The target, a Dps family protein from Sphingobacterium, posed a problem of mixed chemistry. Its largely helical site interleaved charged and polar side chains with nonpolar ones, so a binder had to cover greasy surface without stranding charges away from water or a partner.

Target sequence: MQTNIGLTAPNADAVAAELAKLLADEFVLYIKTRNAHWNVTGDNFHANHIFFEEQYKQLDALIDSVAERMRKIGHYAPASMKMYSELTHLTEYSERANDGIGFMKDLLKDHESIIEFIRGNITPFSEKFKDYGTSDFVTGIMETHEEMAWMIRSNFR

The starting design was an 87-residue minibinder that met the site with two helices: GDDDDDDDSEESELEEARREREERRRQRARFADELIAQLREAIAELESSGDNSEARDRDLAWLKRLLANALEYRARLRRKQRRRRSQ

Co-folded model of the target and the binder:
């Protein structure tokens, strides 16, 4: 791929590889949050149905942002379920507990995993790969996940 | 001249970055406002429904708890925005 944005091709490739992993995680988390929205049961169904919908709408916006960032640095974004399943660090749902708190605890772990992944890339993106723009970008993505995790935790009090 | 070229390039990059951060803040606020509006509508529907069951009371309590959390989150966003302006 060619780039005219002041990044060397190897550095843009390295950053794009990490963004692809982030995009896969975002998509897996999105599907898991959709699962919670569709399948939650219990007395708090109505509140949880609304809450999980708001959560996956935010994730949809994050997905679009990460894919667009990949395009800005000269790369196509991966767009297949096969690639997402191979790249993700998240564990897909395997149980049908279906209670709201159970879903929230599982989703919270995923948000925390993404936050840790992003935090590990902030310095390498700027210092190793000389891509301050993408480092600033993923810092903003991490902050959104921190706010979403805060909202999830507020349901545990 | 030379000053114009330099100023335009740096100003454009700073303005774009600032606009992107502001847009992300507005998006968070928009999502919070949509959540608040949906919760208020759901609460109003339950309160006017004539359903007086214990299940309805628990559902209403959960909706109100989530609304309180969403309002607190929205207030946090407003406070952060004021702090950025005052600096």
């Amino acid at each position: 791929m060619q780039t005219n944005i002041g990044l060397t091709a190897p550095n843009a490739d390295a950053v794009a590889a990490e963004l692809a992993k982030l995009l896969a995680d975002e998509f897996v988390l999105y599907i898991k949050t959709r699962n919670a929205h569709w399948n939650v049961t219990g007395d708090n169904f109505h509140a949880n149905h609304i809450f999980f919908e708001e959560q996956y709408k935010q994730l949809d916006a994050l997905i679009d942002s990460v894919a667009e960032r990949m395009r800005k640095i000269g790369h196509y974004a991966p767009a297949s379920m096969k690639m997402y399943s191979e790249l993700t660090h998240l564990t897909e749902y395997s149980e049908r507990a279906n209670d709201g708190i159970g879903f929230m605890k599982d989703l919270l772990k995923d948000h925390e995993s993404i936050i840790e992944f992003i935090r590990g890339n902030i310095t390498p993106f700027s210092e190793k790969f000389k891509d301050y723009g993408t480092s600033d970008f993923v810092t903003g993505i991490m902050e959104t996940h921190e706010e979403m995790a805060w909202m999830i935790r507020s349901n545990f009090r | 001249g030379d000053d114009d070229d330099d100023d335009d390039s740096e100003e454009s990059e700073l303005e774009e970055a600032r606009r992107e951060r502001e847009e992300r803040r507005r998006q968070r606020a928009r999502f919070a406002d949509e959540l608040i509006a949906q919760l208020r509508e759901a609460i109003a529907e339950l309160e006017s429904s004539g359903d007086n069951s214990e299940a309805r009371d628990r559902d209403l309590a959960w909706l109100k708890r989530l609304l309180a959390n969403a309002l607190e989150y929205r207030a946090r966003l407003r406070r952060k925005q004021r702090r950025r302006r005052s600096q």

All structures and binding effects described here came from a prediction model and are presumably reasonable estimates, but none was measured.

## Design 1: W62L

Introducing W62L into the binder's second helix decreased its predicted affinity. The tryptophan had rested against target N44, and leucine reached both N44 and A47, but binder K80 lost its distant salt bridge to target E147. The local contacts did not explain the decline, and the starting design remained the running best.

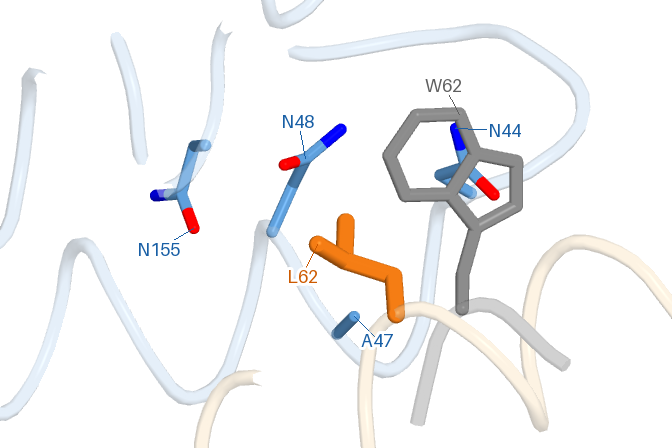
W62L near target N44 and A47, with the old side chain gray, the new one orange and target residues blue. Dashes in these pictures mark polar contacts in a single prediction; only those that persist from model to model count as bonds in the text.

## Design 2: R21E

According to the structural model, R21E in the first helix weakened binding. The arginine had formed a salt bridge with target D136, whereas glutamate found no steady partner. Reversing the charge probably suited this acidic stretch of the target poorly.

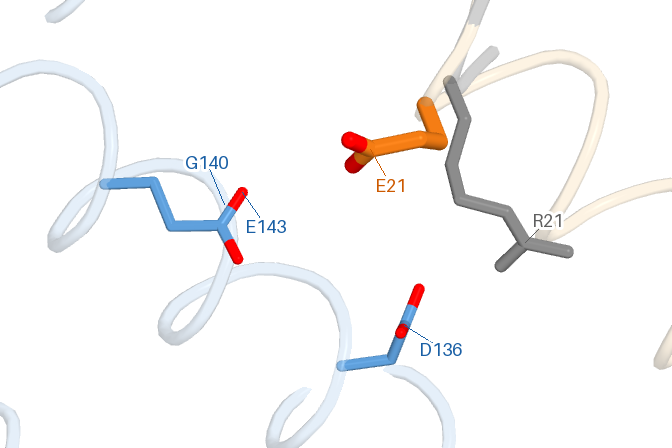
R21E with target D136, G140 and E143.

## Design 3: L63D

Relative to the running best, L63D in the second helix gave a poorer predicted binder. Leucine had packed against target H46 and A47. Aspartate only grazed A47, and binder D59 lost hold of H46. A short, charged side chain was presumably a poor substitute for nonpolar cover here.

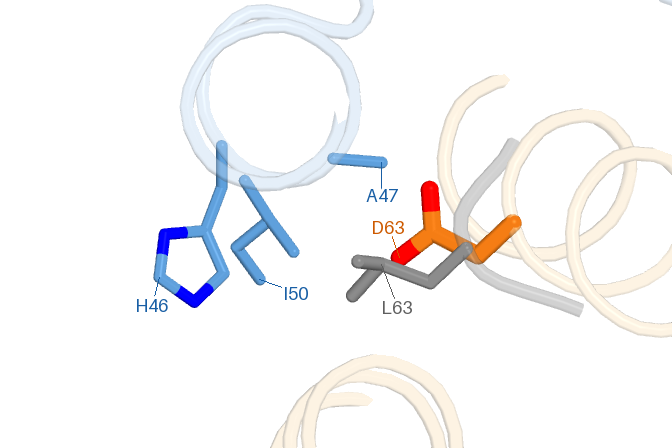
L63D with target H46, A47 and I50.

## Design 4: R28A

R28A, in the first helix, seemed to hurt binding in the model. Arginine had hydrogen-bonded to target T144, while alanine made no lasting contact, probably for lack of both reach and a polar tip.

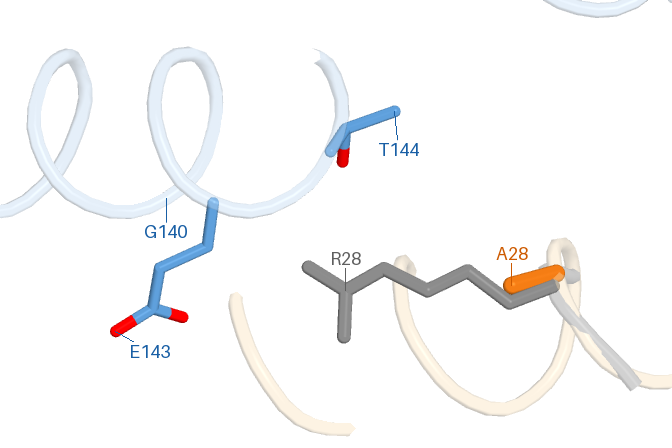
R28A with target G140, E143 and T144.

## Design 5: L46I, D59K, L66P

Introducing L46I in the first helix with D59K and L66P in the second sharply decreased predicted affinity. Binder L46 had brushed target H46, binder D59 had hydrogen-bonded to it, and binder L66 had packed against target A47 and F51. None of the replacements kept a steady contact. Proline disrupts helices and was a plausible cause, though its effect was not isolated.

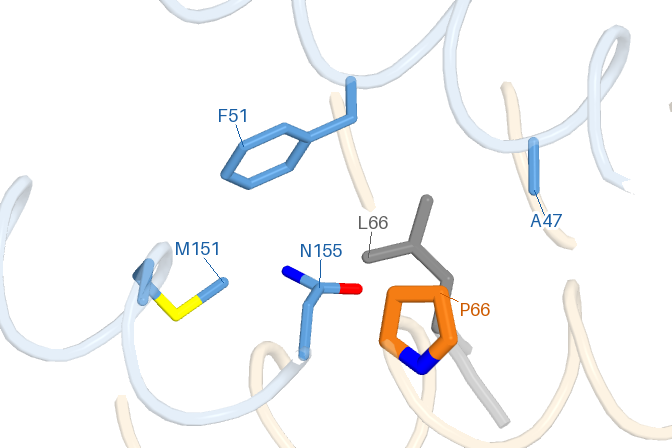
L66P with target A47, F51, M151 and N155.

## Design 6: A42G

The model indicated that A42G, in the first helix, reduced binding. Alanine had lightly touched target H46 and I50, and glycine retained only the touch on H46. Removing the methyl group may have left a gap or loosened the helix.

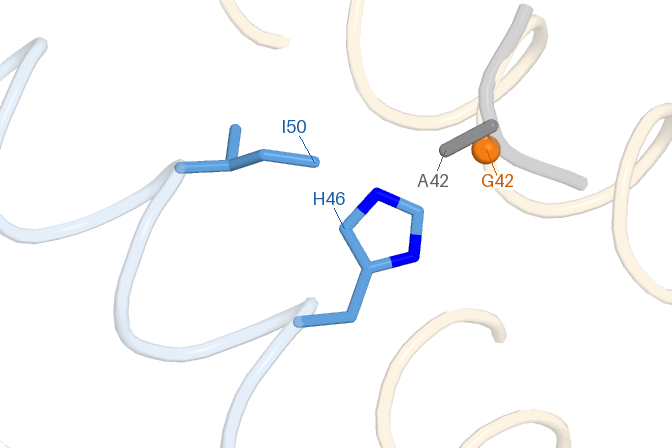
A42G with target H46 and I50.

## Design 7: R58K, L63Y, L66N

Compared with the running best, R58K, L63Y and L66N together made a far poorer predicted binder. The original second-helix residues had supplied a salt bridge to target D43 and packing against target H46, A47 and F51. The model could not place the mutant with confidence, so its contacts could not be read, nor any single mutation blamed.

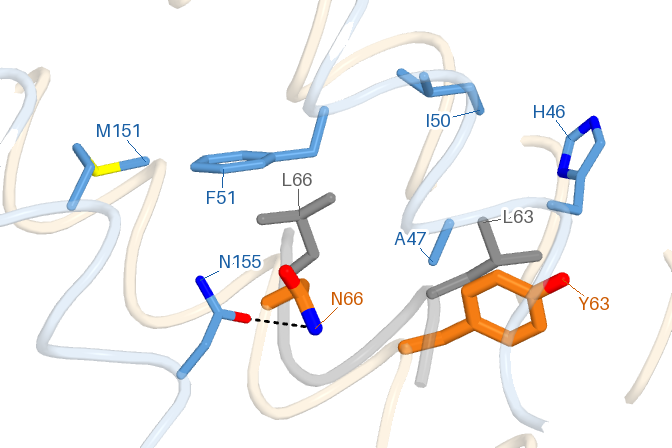
L63Y and L66N with target H46, A47, I50 and F51.

## Design 8: R24S, R28Q, Y73W

R24S and R28Q in the first helix, with Y73W in the second, appeared roughly neutral for modelled binding. Serine lost arginine's faint contacts with target D136, F137 and G140, and glutamine merely skimmed target T144. Tyrosine had lain against target E147, W150 and M151, whereas tryptophan met Q58 and E147. Binder R21 gained a salt bridge to target E143, so gains may have offset losses. The running best stayed unchanged.

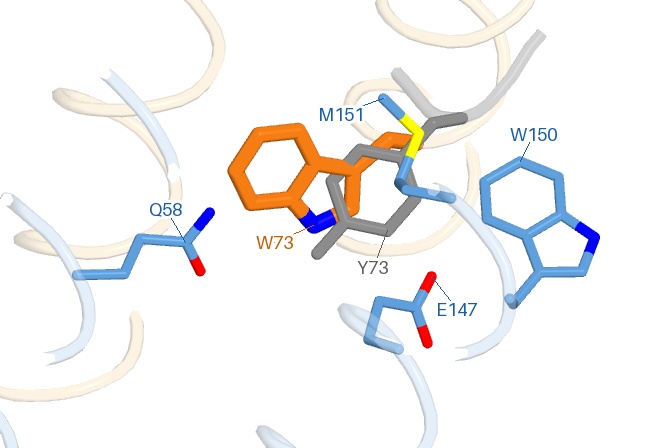
Y73W with target Q58, E147, W150 and M151.

## Design 9: A42L

Introducing A42L into the first helix lowered predicted affinity. Leucine packed against target H46, which alanine had only brushed, but binder D59 and L63 lost their packing on that histidine. Taken with the glycine result, this suggested that alanine was about the right size.

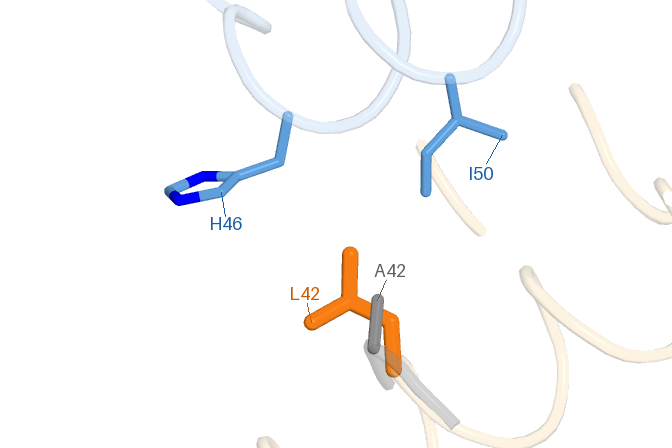
A42L with target H46 and I50.

## Design 10: R76N

According to the model, R76N in the second helix decreased binding. Arginine had paired its charge with target E147 while lying against target W150. Asparagine, shorter and neutral, did neither, which probably accounted for the loss.

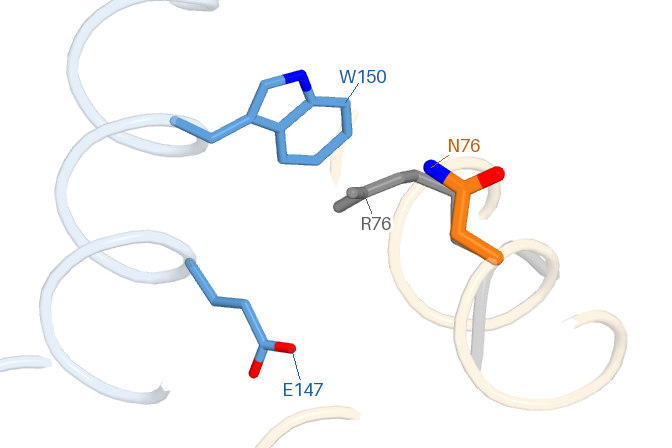
R76N with target E147 and W150.

## Design 11: L39Y

Relative to the running best, L39Y in the first helix gave a roughly equivalent predicted binder. Tyrosine kept leucine's contact with target I50, added packing on target A47 and hydrogen-bonded to its backbone. However, binder D59 and L63 lost interactions with target H46, and binder L66 lost target F51. The changes apparently cancelled, and the mutation was not kept.

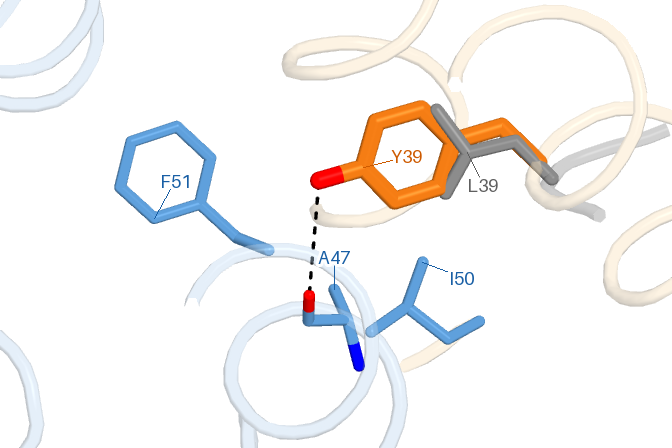
L39Y with target A47, I50 and F51.

## Design 12: L66R

L66R, in the second helix, seemed to help binding in the model. Leucine had packed against target A47 and F51. Arginine gave up F51 but kept A47, reached target N155 and hydrogen-bonded to target N48. Its long side chain plausibly engaged the polar rim of this patch. This design became the running best.

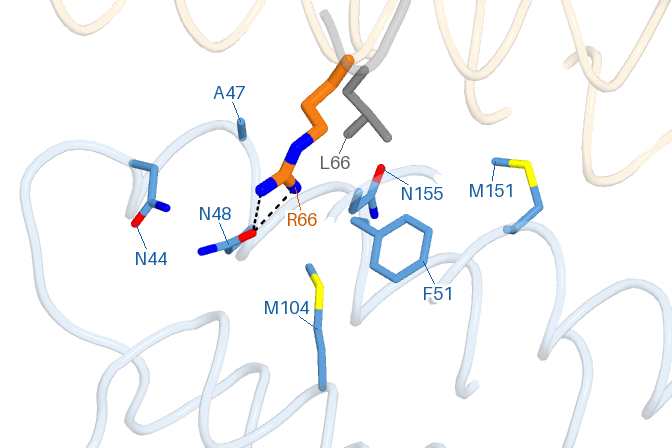
L66R with target A47, N48, F51 and N155.

## Design 13: E20R, L35S, D59N

Introducing E20R and L35S in the first helix with D59N in the second greatly decreased predicted affinity. Binder E20 had formed a salt bridge with target K72. Arginine instead reached target G133 and F137 but brought its positive charge close to target R69. Serine kept leucine's contact with target E54 while losing I50 and F51, and asparagine lost aspartate's hold on target H46. Any of these could have contributed, and none was kept.

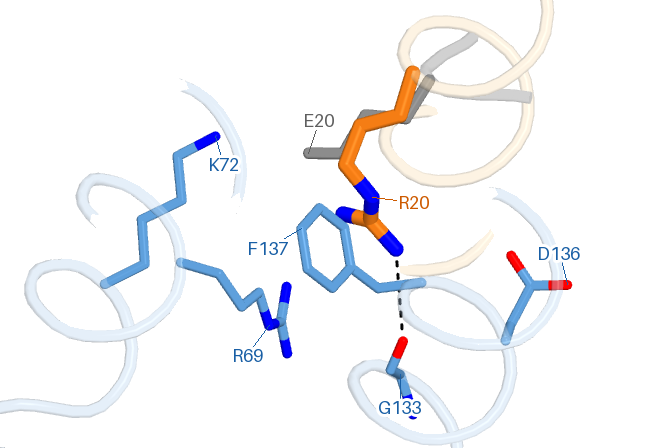
E20R with target R69, K72, G133 and F137.

## Design 14: E13L, R24L, R66F

The model predicted that E13L and R24L in the first helix, with R66F in the second, increased binding. Binder L13 packed against target I5, where glutamate had made no steady contact. Binder L24 kept arginine's contact with target G140 and added I141. Binder F66 gave up the hydrogen bond to target N48 but packed against A47, N48, F51, M104 and N155. Broader nonpolar burial was a likely explanation, although no mutation could be credited alone. All three were carried forward in the new running best.

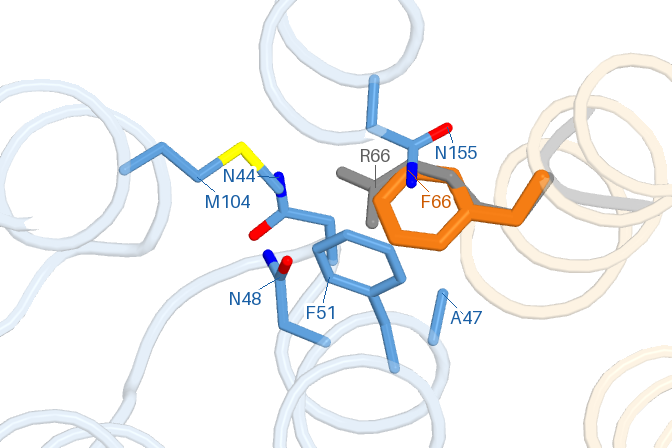
R66F with target A47, N48, F51, M104 and N155.

## Design 15: L35F, Q38K, N69L

Against the running best, L35F and Q38K in the first helix with N69L in the second gave a comparable predicted binder. Phenylalanine covered target I50, F51 and E54, as leucine had. Lysine replaced glutamine's faint contacts with a salt bridge to target E53, but sat near the like charge of target K57. Binder L69 traded asparagine's hydrogen bonds to target S154 and N155 for packing on those residues and M151. These exchanges seemed to balance, and none was kept.

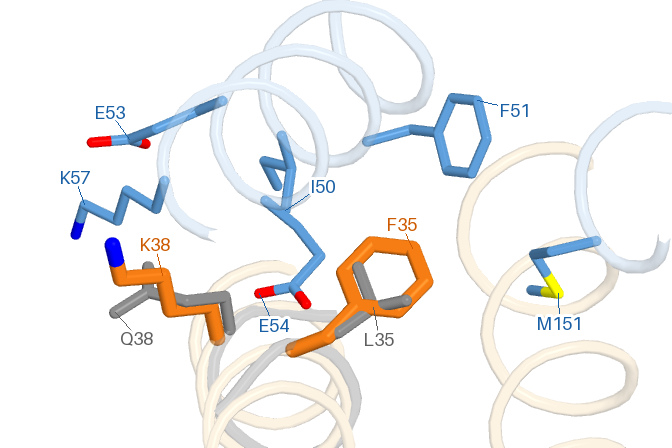
L35F and Q38K with target I50, F51, E53, E54 and K57.

## What the predictions favored

The best overall was design 14, which carried E13L, R24L and L66F and was predicted to bind far better than the start, with a confidently modelled interface.

Final sequence: GDDDDDDDSEESLLEEARREREELRRQRARFADELIAQLREAIAELESSGDNSEARDRDLAWLKRFLANALEYRARLRRKQRRRRSQ

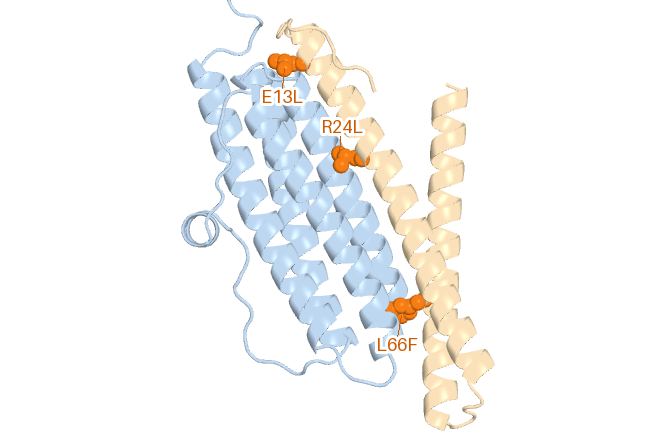
The final complex, with the target pale blue, the binder pale orange and side chains that differ from the start as orange spheres.

The predictions favored a long or aromatic side chain at binder position 66, able to reach from target A47 to N48 and N155. Around it, binder W62 by target N44, L63 against target H46 and A47, and a small alanine at position 42 each outperformed the single replacements tried. Binder positions 35 and 39, over target I50, accepted leucine or an aromatic residue, and leucines at 13 and 24 extended the nonpolar contact as part of a favorable combination.

Among polar contacts, the model preferred binder arginines at 21, facing target D136, and at 76, facing target E147 and W150. At binder position 28, by target T144, arginine was favored over alanine. The best design also paired binder E20 with target R69, binder R58 with target D43, and binder D59 with target H46, though none of these was tested alone.

The predictions argued against acids at binder positions 21 and 63, a short neutral residue at 76, and glycine or added bulk at 42. Proline or asparagine at 66, a positive charge at 20 and serine at 35 were also suspect, but appeared only in poorly performing combinations.